# Nanobody mutations against a Sphingomonas ubiquinol-cytochrome C chaperone

Target, ubiquinol-cytochrome C chaperone from Sphingomonas (possibly a single domain): MLRFLFRRLTNEPPRGQQLFDAVVGEARQPDWYTAGGVPDTLDGRFAMLATVCALVTVRLDSEADGAVISAALTERFIEAMDAEHRQLGLNDPTLGKRVRKMVGVLSRRVGEWRAVIAADGDWGAAARSSVYRGGDMSDTQLDFTVGRLRDLWSRLVRASGSALMEGRF

Starting nanobody, numbered sequentially along the chain: EVQLVESGGGQVETGGSLRLSCQASGSLSSFLLMAWFRQRPGKEREFVATIFINLNAITYGSSVKGRFTISRDNAKSTVYLQMNSLKPEDTAVYYCYAISYSEDSWGQGTQVTVSS

Nothing was measured experimentally; all structures and effects on binding were model predictions.

## Trial 1: p.Leu33Val + p.Asn56Asp

This pair made a much poorer predicted binder, with no reliable pose. Asn56 in CDR2 had hydrogen-bonded to target Asp61, which an aspartate might repel. However, CDR1's Leu33, which grazed target Val99, changed too. The starting design remained the current lead.

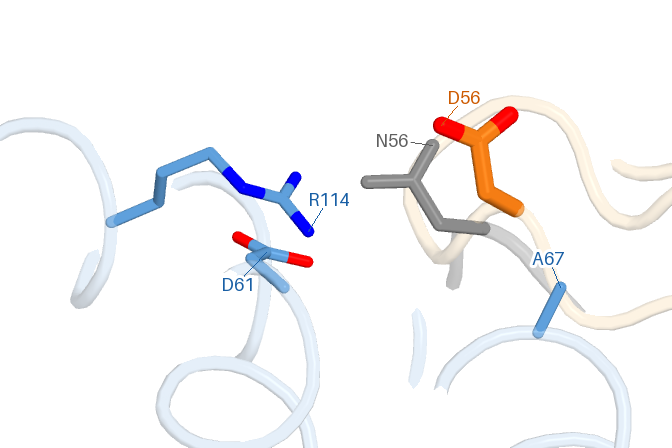
p.Asn56Asp overlaid on the earlier pose near target Asp61 and Arg114, with the old side chain gray, the new orange and target residues blue. Only one of the repeated predictions is pictured each time, with dashes for its possible hydrogen bonds; only those that persist from model to model count as bonds in the text.

## Trial 2: p.Tyr97His

The predicted effect was strongly negative, and the mutation was dropped. Tyr97 in CDR3 had only brushed target Leu95, yet histidine left the pose uncertain. That faint contact did not explain the result; tyrosine might support the nanobody's own structure.

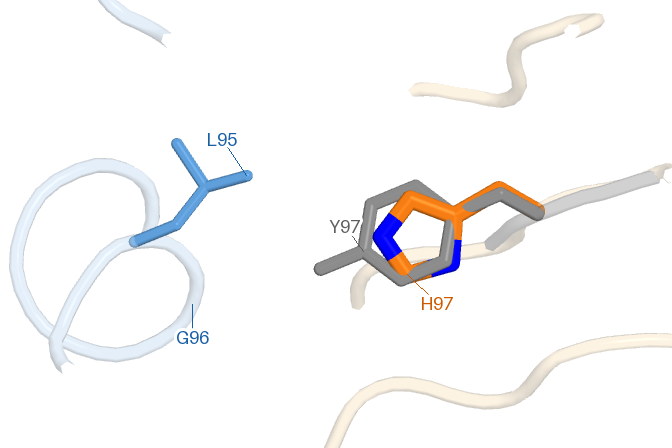
p.Tyr97His overlaid on the earlier pose near target Leu95 and Gly96.

## Trial 3: p.Asn54Ile + p.Ser102Glu

The variant was expected to be a stronger binder and became the current lead. In CDR2, Ile54 kept asparagine's packing against target Ser107 and backbone hydrogen bond to target Arg114, while offering a more hydrophobic surface. CDR3's residue 102 still only skimmed target Arg100.

Binder Phe52 gained packing against target Thr74, binder Ile99 traded target Gly96 for Arg100, and binder Leu32 lost target Val99. Neither mutation could be credited alone.

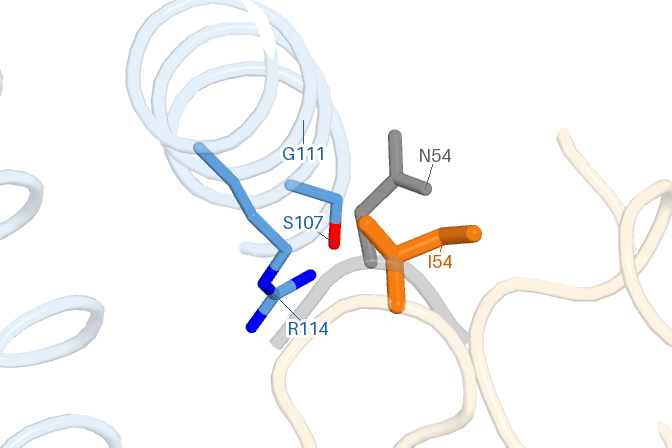
p.Asn54Ile beside target Ser107, Gly111 and Arg114.

## Trial 4: p.Leu55Ser + p.Tyr97Met

These mutations were predicted to be highly deleterious and were discarded. CDR2's Leu55 had nestled against target Thr74, Leu106, Ser107 and Val110. In a different pose, serine instead hydrogen-bonded to target Arg15, Glu75 and Arg76, while Met97 lost tyrosine's faint contact with target Met1. Losing a hydrophobic anchor was plausible, but position 97 had already proved sensitive.

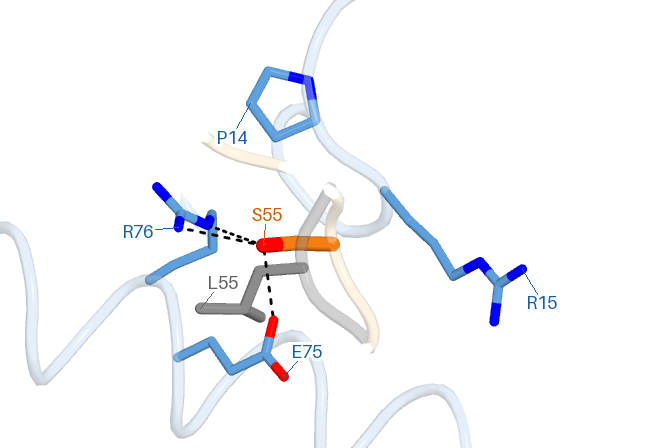
p.Leu55Ser near target Pro14, Arg15, Glu75 and Arg76, with the old binder overlaid on the new pose.

## Trial 5: p.Leu33Ala + p.Asp104Thr

A far weaker binder was expected, so the current lead stood. Binder Leu33 had made no steady target contact, and CDR3's Asp104 had lain at the fringe of target Arg100. No credible pose emerged, perhaps through lost loop support or lost charge attraction; the contacts settled little.

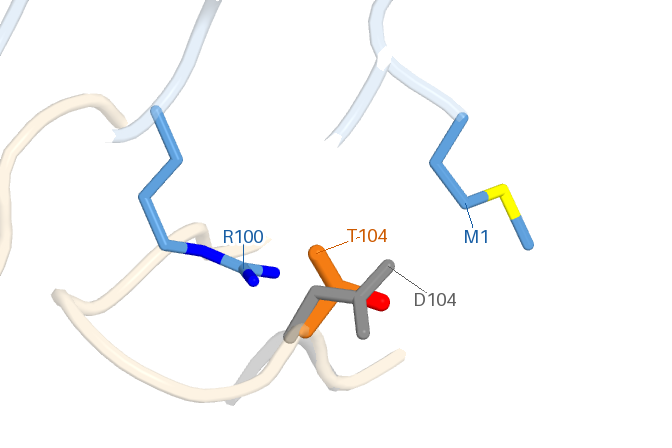
p.Asp104Thr overlaid on the earlier pose near target Met1 and Arg100.

## Trial 6: p.Asn56Asp + p.Ala57Tyr

The combination gave a much poorer predicted binder and was set aside. No dependable pose remained. Aspartate again replaced the hydrogen-bond partner of target Asp61, while tyrosine added bulk where CDR2's Ala57 had rested against target Ser70 and Ala71. Repulsion, crowding or both could have been responsible.

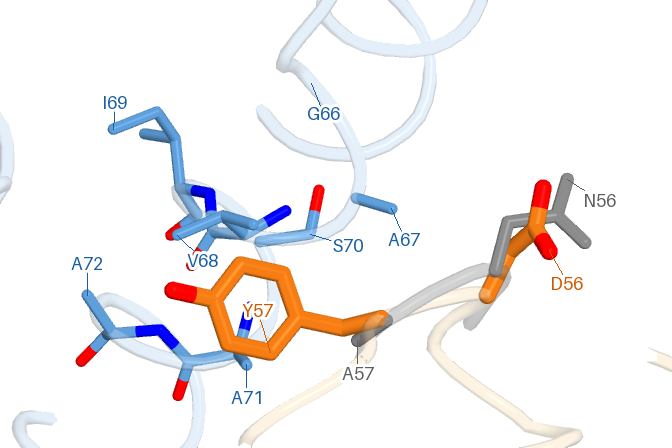
p.Asn56Asp + p.Ala57Tyr overlaid on the earlier pose near target Ala67, Ser70 and Ala71.

## Trial 7: p.Asn56Arg

Arginine was predicted to be beneficial and entered the current lead. The hydrogen bond to target Asp61 became a salt bridge, and the long side chain packed against target Arg114. These gains apparently outweighed the proximity of like charges and binder Phe52's lost packing against target Thr74.

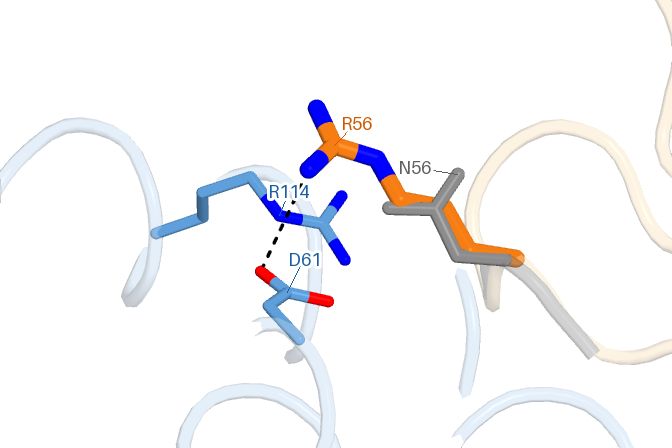
p.Asn56Arg with target Asp61 and Arg114.

## Trial 8: p.Glu103Asp

This CDR3 mutation was predicted to be neutral and was not kept. Glutamate had barely reached target Arg100, whereas aspartate formed a backbone hydrogen bond to it. The charge was unchanged, and the new bond seemed to add little.

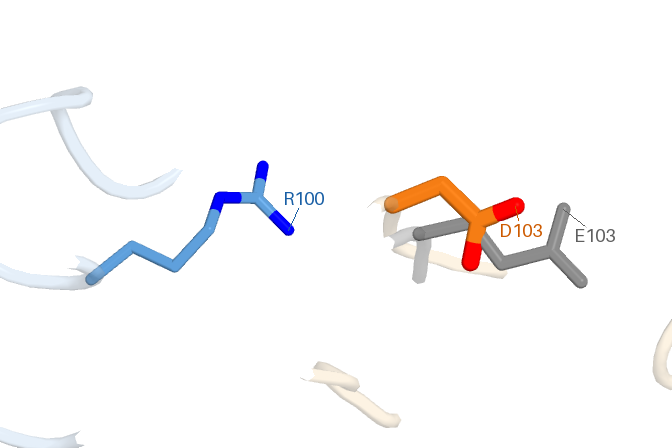
p.Glu103Asp beside target Arg100.

## Trial 9: p.Thr50Ser + p.Ala57Phe

The predicted effect was sharply negative, leaving the current lead in place. CDR2's Ser50 lost threonine's packing against target Phe4. Phe57 extended alanine's contacts to target Phe6, Ala67 and Thr74, and binder Phe47 and Phe52 gained packing.

However, binder Ile58 lost its packing and backbone-to-backbone hydrogen bond with target Ala67, and binder Ser100 its bond to target Arg100. The ring may have wedged CDR2 away from the helix.

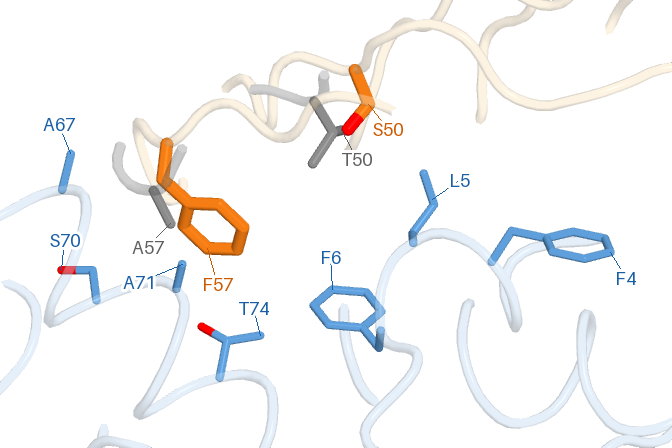
p.Thr50Ser + p.Ala57Phe among target Phe4, Phe6, Ala67, Ser70, Ala71 and Thr74.

## Trial 10: p.Phe52Ser + p.Arg56Tyr

This variant was expected to be a much weaker binder and was rejected. It removed both the CDR2 ring lying against target Leu5 and Val103 and the salt bridge to target Asp61. Either loss might explain why it could not be placed confidently.

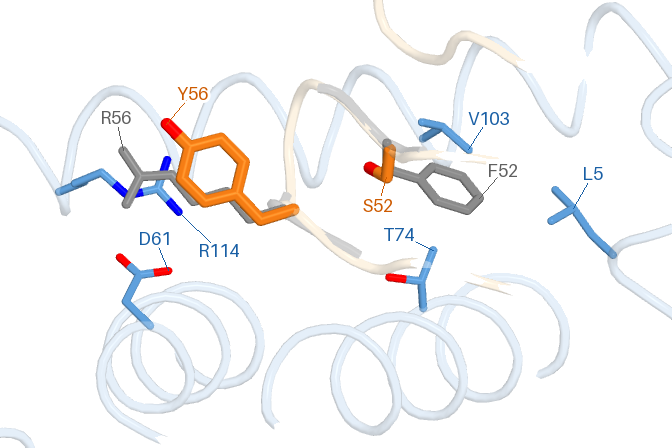
p.Phe52Ser + p.Arg56Tyr overlaid on the earlier pose near target Leu5, Asp61, Val103 and Arg114.

## Trial 11: p.Ala57Ile

Isoleucine was predicted to be strongly deleterious and was not retained. It still touched target Ser70 and Ala71, but binder Ile58 again lost its bond and packing with target Ala67, and binder Leu55 lost target Thr74. New contacts with target Leu5 and Phe6 did not compensate. This single mutation, alongside the tyrosine and phenylalanine variants, suggested that position 57 had little spare room.

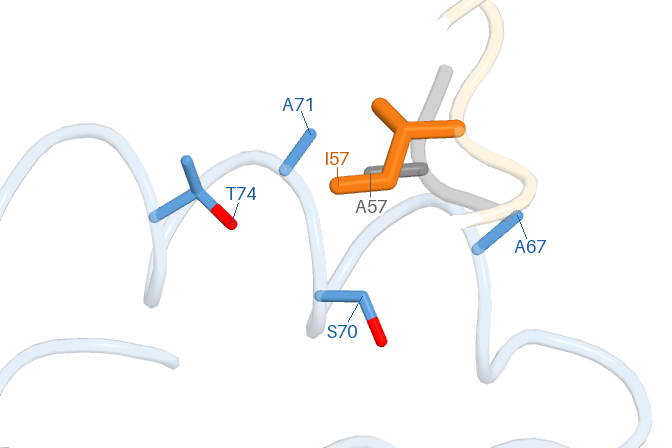
p.Ala57Ile beside target Ala67, Ser70, Ala71 and Thr74.

## Trial 12: p.Ile99Met + p.Ser100Thr

These CDR3 mutations produced a better predicted binder, which became the current lead. Met99 packed against target Leu2 and Arg100, as isoleucine had, and Thr100 preserved the backbone hydrogen bond to target Arg100. Binder Phe52 regained target Thr74. A subtly improved fit was possible, though the largely unchanged contacts identified no clear cause.

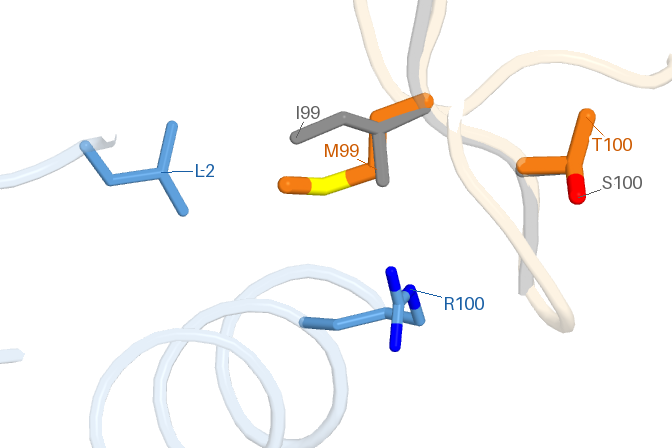
p.Ile99Met + p.Ser100Thr with target Leu2 and Arg100.

## Trial 13: p.Leu55Trp

Tryptophan had a large negative predicted effect and was abandoned. Leucine had fitted among target Thr74, Leu106, Ser107 and Val110, whereas the variant had no trustworthy pose. The indole was probably too large for this pocket between helices.

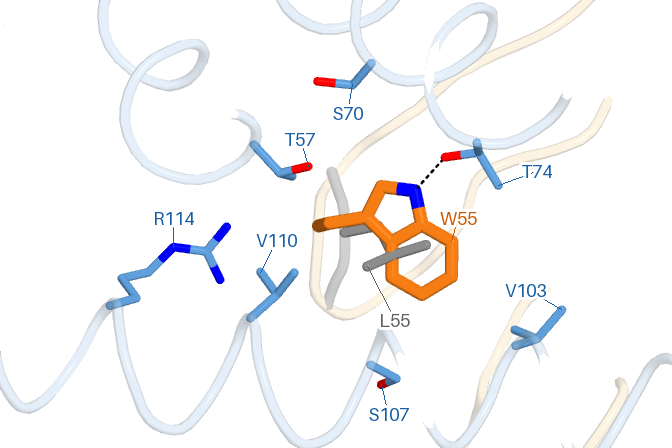
p.Leu55Trp overlaid on the earlier pose near target Thr74, Val103, Ser107 and Val110.

## Trial 14: p.Met34Ile + p.Arg56Asn

Predicted binding was essentially unchanged, and the current lead stayed. CDR1's residue 34 made no steady target contact in either form. Asn56 exchanged the salt bridge to target Asp61 for a hydrogen bond and lost the packing against target Arg114, while binder Phe37 gained target Met1. Arginine's earlier advantage might have been context-dependent, or its loss offset by Ile34.

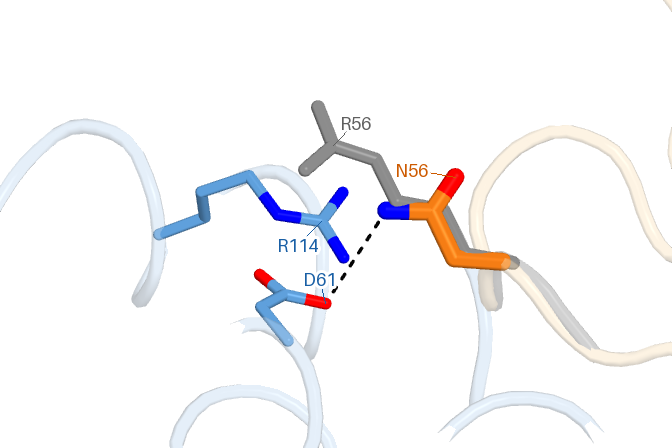
p.Arg56Asn with target Asp61 and Arg114.

## Trial 15: p.Glu102Val

Valine was predicted to be neutral and was not adopted. Like glutamate, it only grazed target Arg100. Charge here seemed unimportant, hinting that Ile54 had contributed more to the gain in trial 3.

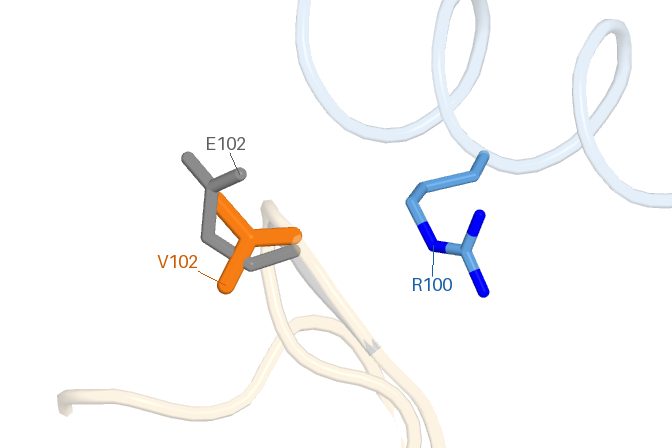
p.Glu102Val near target Arg100.

## Trial 16: p.Leu32Asn + p.Tyr101Met

The pair yielded a poorer predicted binder and was not carried forward. CDR1's Leu32 had packed against target Val103 and Gly104, which polar asparagine merely brushed. In CDR3, Met101 kept tyrosine's contact with target Gly104 but lost target Arg108. Reduced coverage of this helix, at either position, was a likely cause.

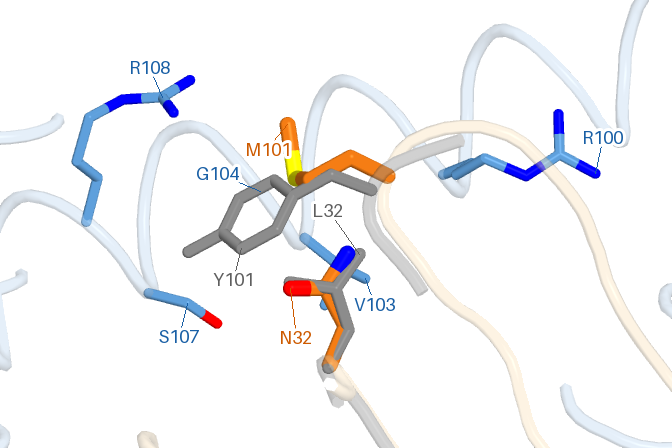
p.Leu32Asn + p.Tyr101Met along target Val103, Gly104, Ser107 and Arg108.

## Trial 17: p.Phe52Tyr + p.Asp104Ala

These mutations were predicted to be severely deleterious and were dropped. No convincing pose survived. Tyrosine added a hydroxyl where phenylalanine had packed against target Leu5, Thr74 and Val103, and alanine removed the salt bridge that binder Asp104 by then formed with target Arg100. Their effects could not be separated.

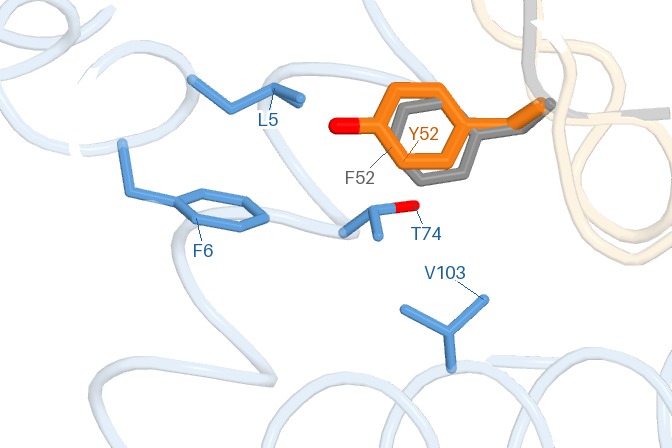
p.Phe52Tyr overlaid on the earlier pose near target Leu5, Phe6, Thr74 and Val103.

## Trial 18: p.Leu55Val + p.Thr100Ser

The predicted effect was negligible, so the current lead was retained. Val55 kept only target Leu106 among leucine's packing partners, and binder Ile54 lost target Val110. Ser100 maintained the backbone bond to target Arg100. A smaller aliphatic residue thus appeared tolerable at position 55, and the hydroxyl-bearing residues at 100 seemed interchangeable.

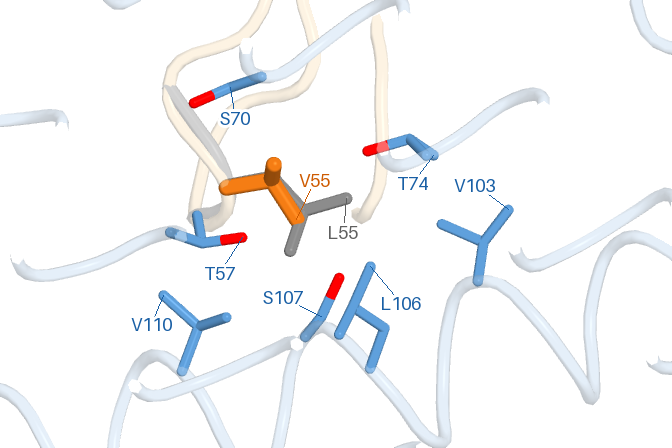
p.Leu55Val among target Thr74, Leu106, Ser107 and Val110.

## Final design

The best design came from trial 12 and carried p.Asn54Ile + p.Asn56Arg + p.Ile99Met + p.Ser100Thr + p.Ser102Glu. It was a far better predicted binder than the start, with a confidently modelled interface.

Final sequence: EVQLVESGGGQVETGGSLRLSCQASGSLSSFLLMAWFRQRPGKEREFVATIFIILRAITYGSSVKGRFTISRDNAKSTVYLQMNSLKPEDTAVYYCYAMTYEEDSWGQGTQVTVSS

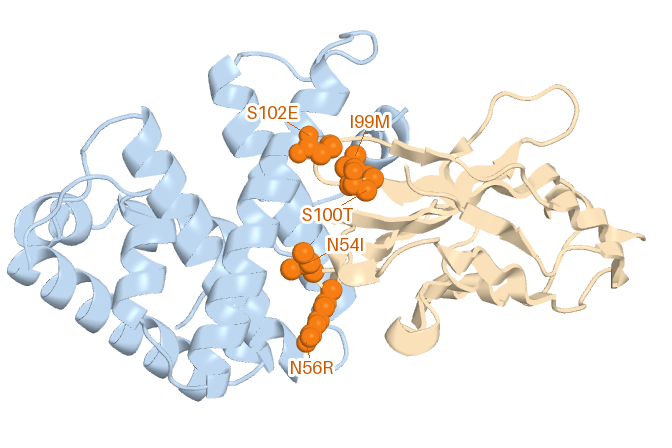
The final complex, with the target pale blue, the binder pale orange and side chains differing from the start as orange spheres.

## What the predictions favored

The predictions favored a close-fitting CDR2 against the target's helices: phenylalanine at 52 against target Leu5, Thr74 and Val103, isoleucine at 54 against target Ser107 and Val110, and a modest aliphatic side chain at 55 against target Leu106. Position 56 suited arginine or asparagine as a partner for target Asp61. Small Ala57 appeared to let binder Ile58 keep its backbone bond with target Ala67.

Outside CDR2, binder Leu32 and Tyr101 covered the helix around target Gly104, while binder Met99, Thr100 and Asp104 supplied packing, a backbone bond and a salt bridge to target Arg100. Binder positions 102 and 103 tolerated the changes tried.

The clearest things to avoid were bulk at binder position 57, tryptophan at 55 and histidine at 97. Aspartate at 56, serine at 55 and replacements of binder Leu33, Phe52 or Asp104 also looked unfavorable, though only paired mutations supported those cautions.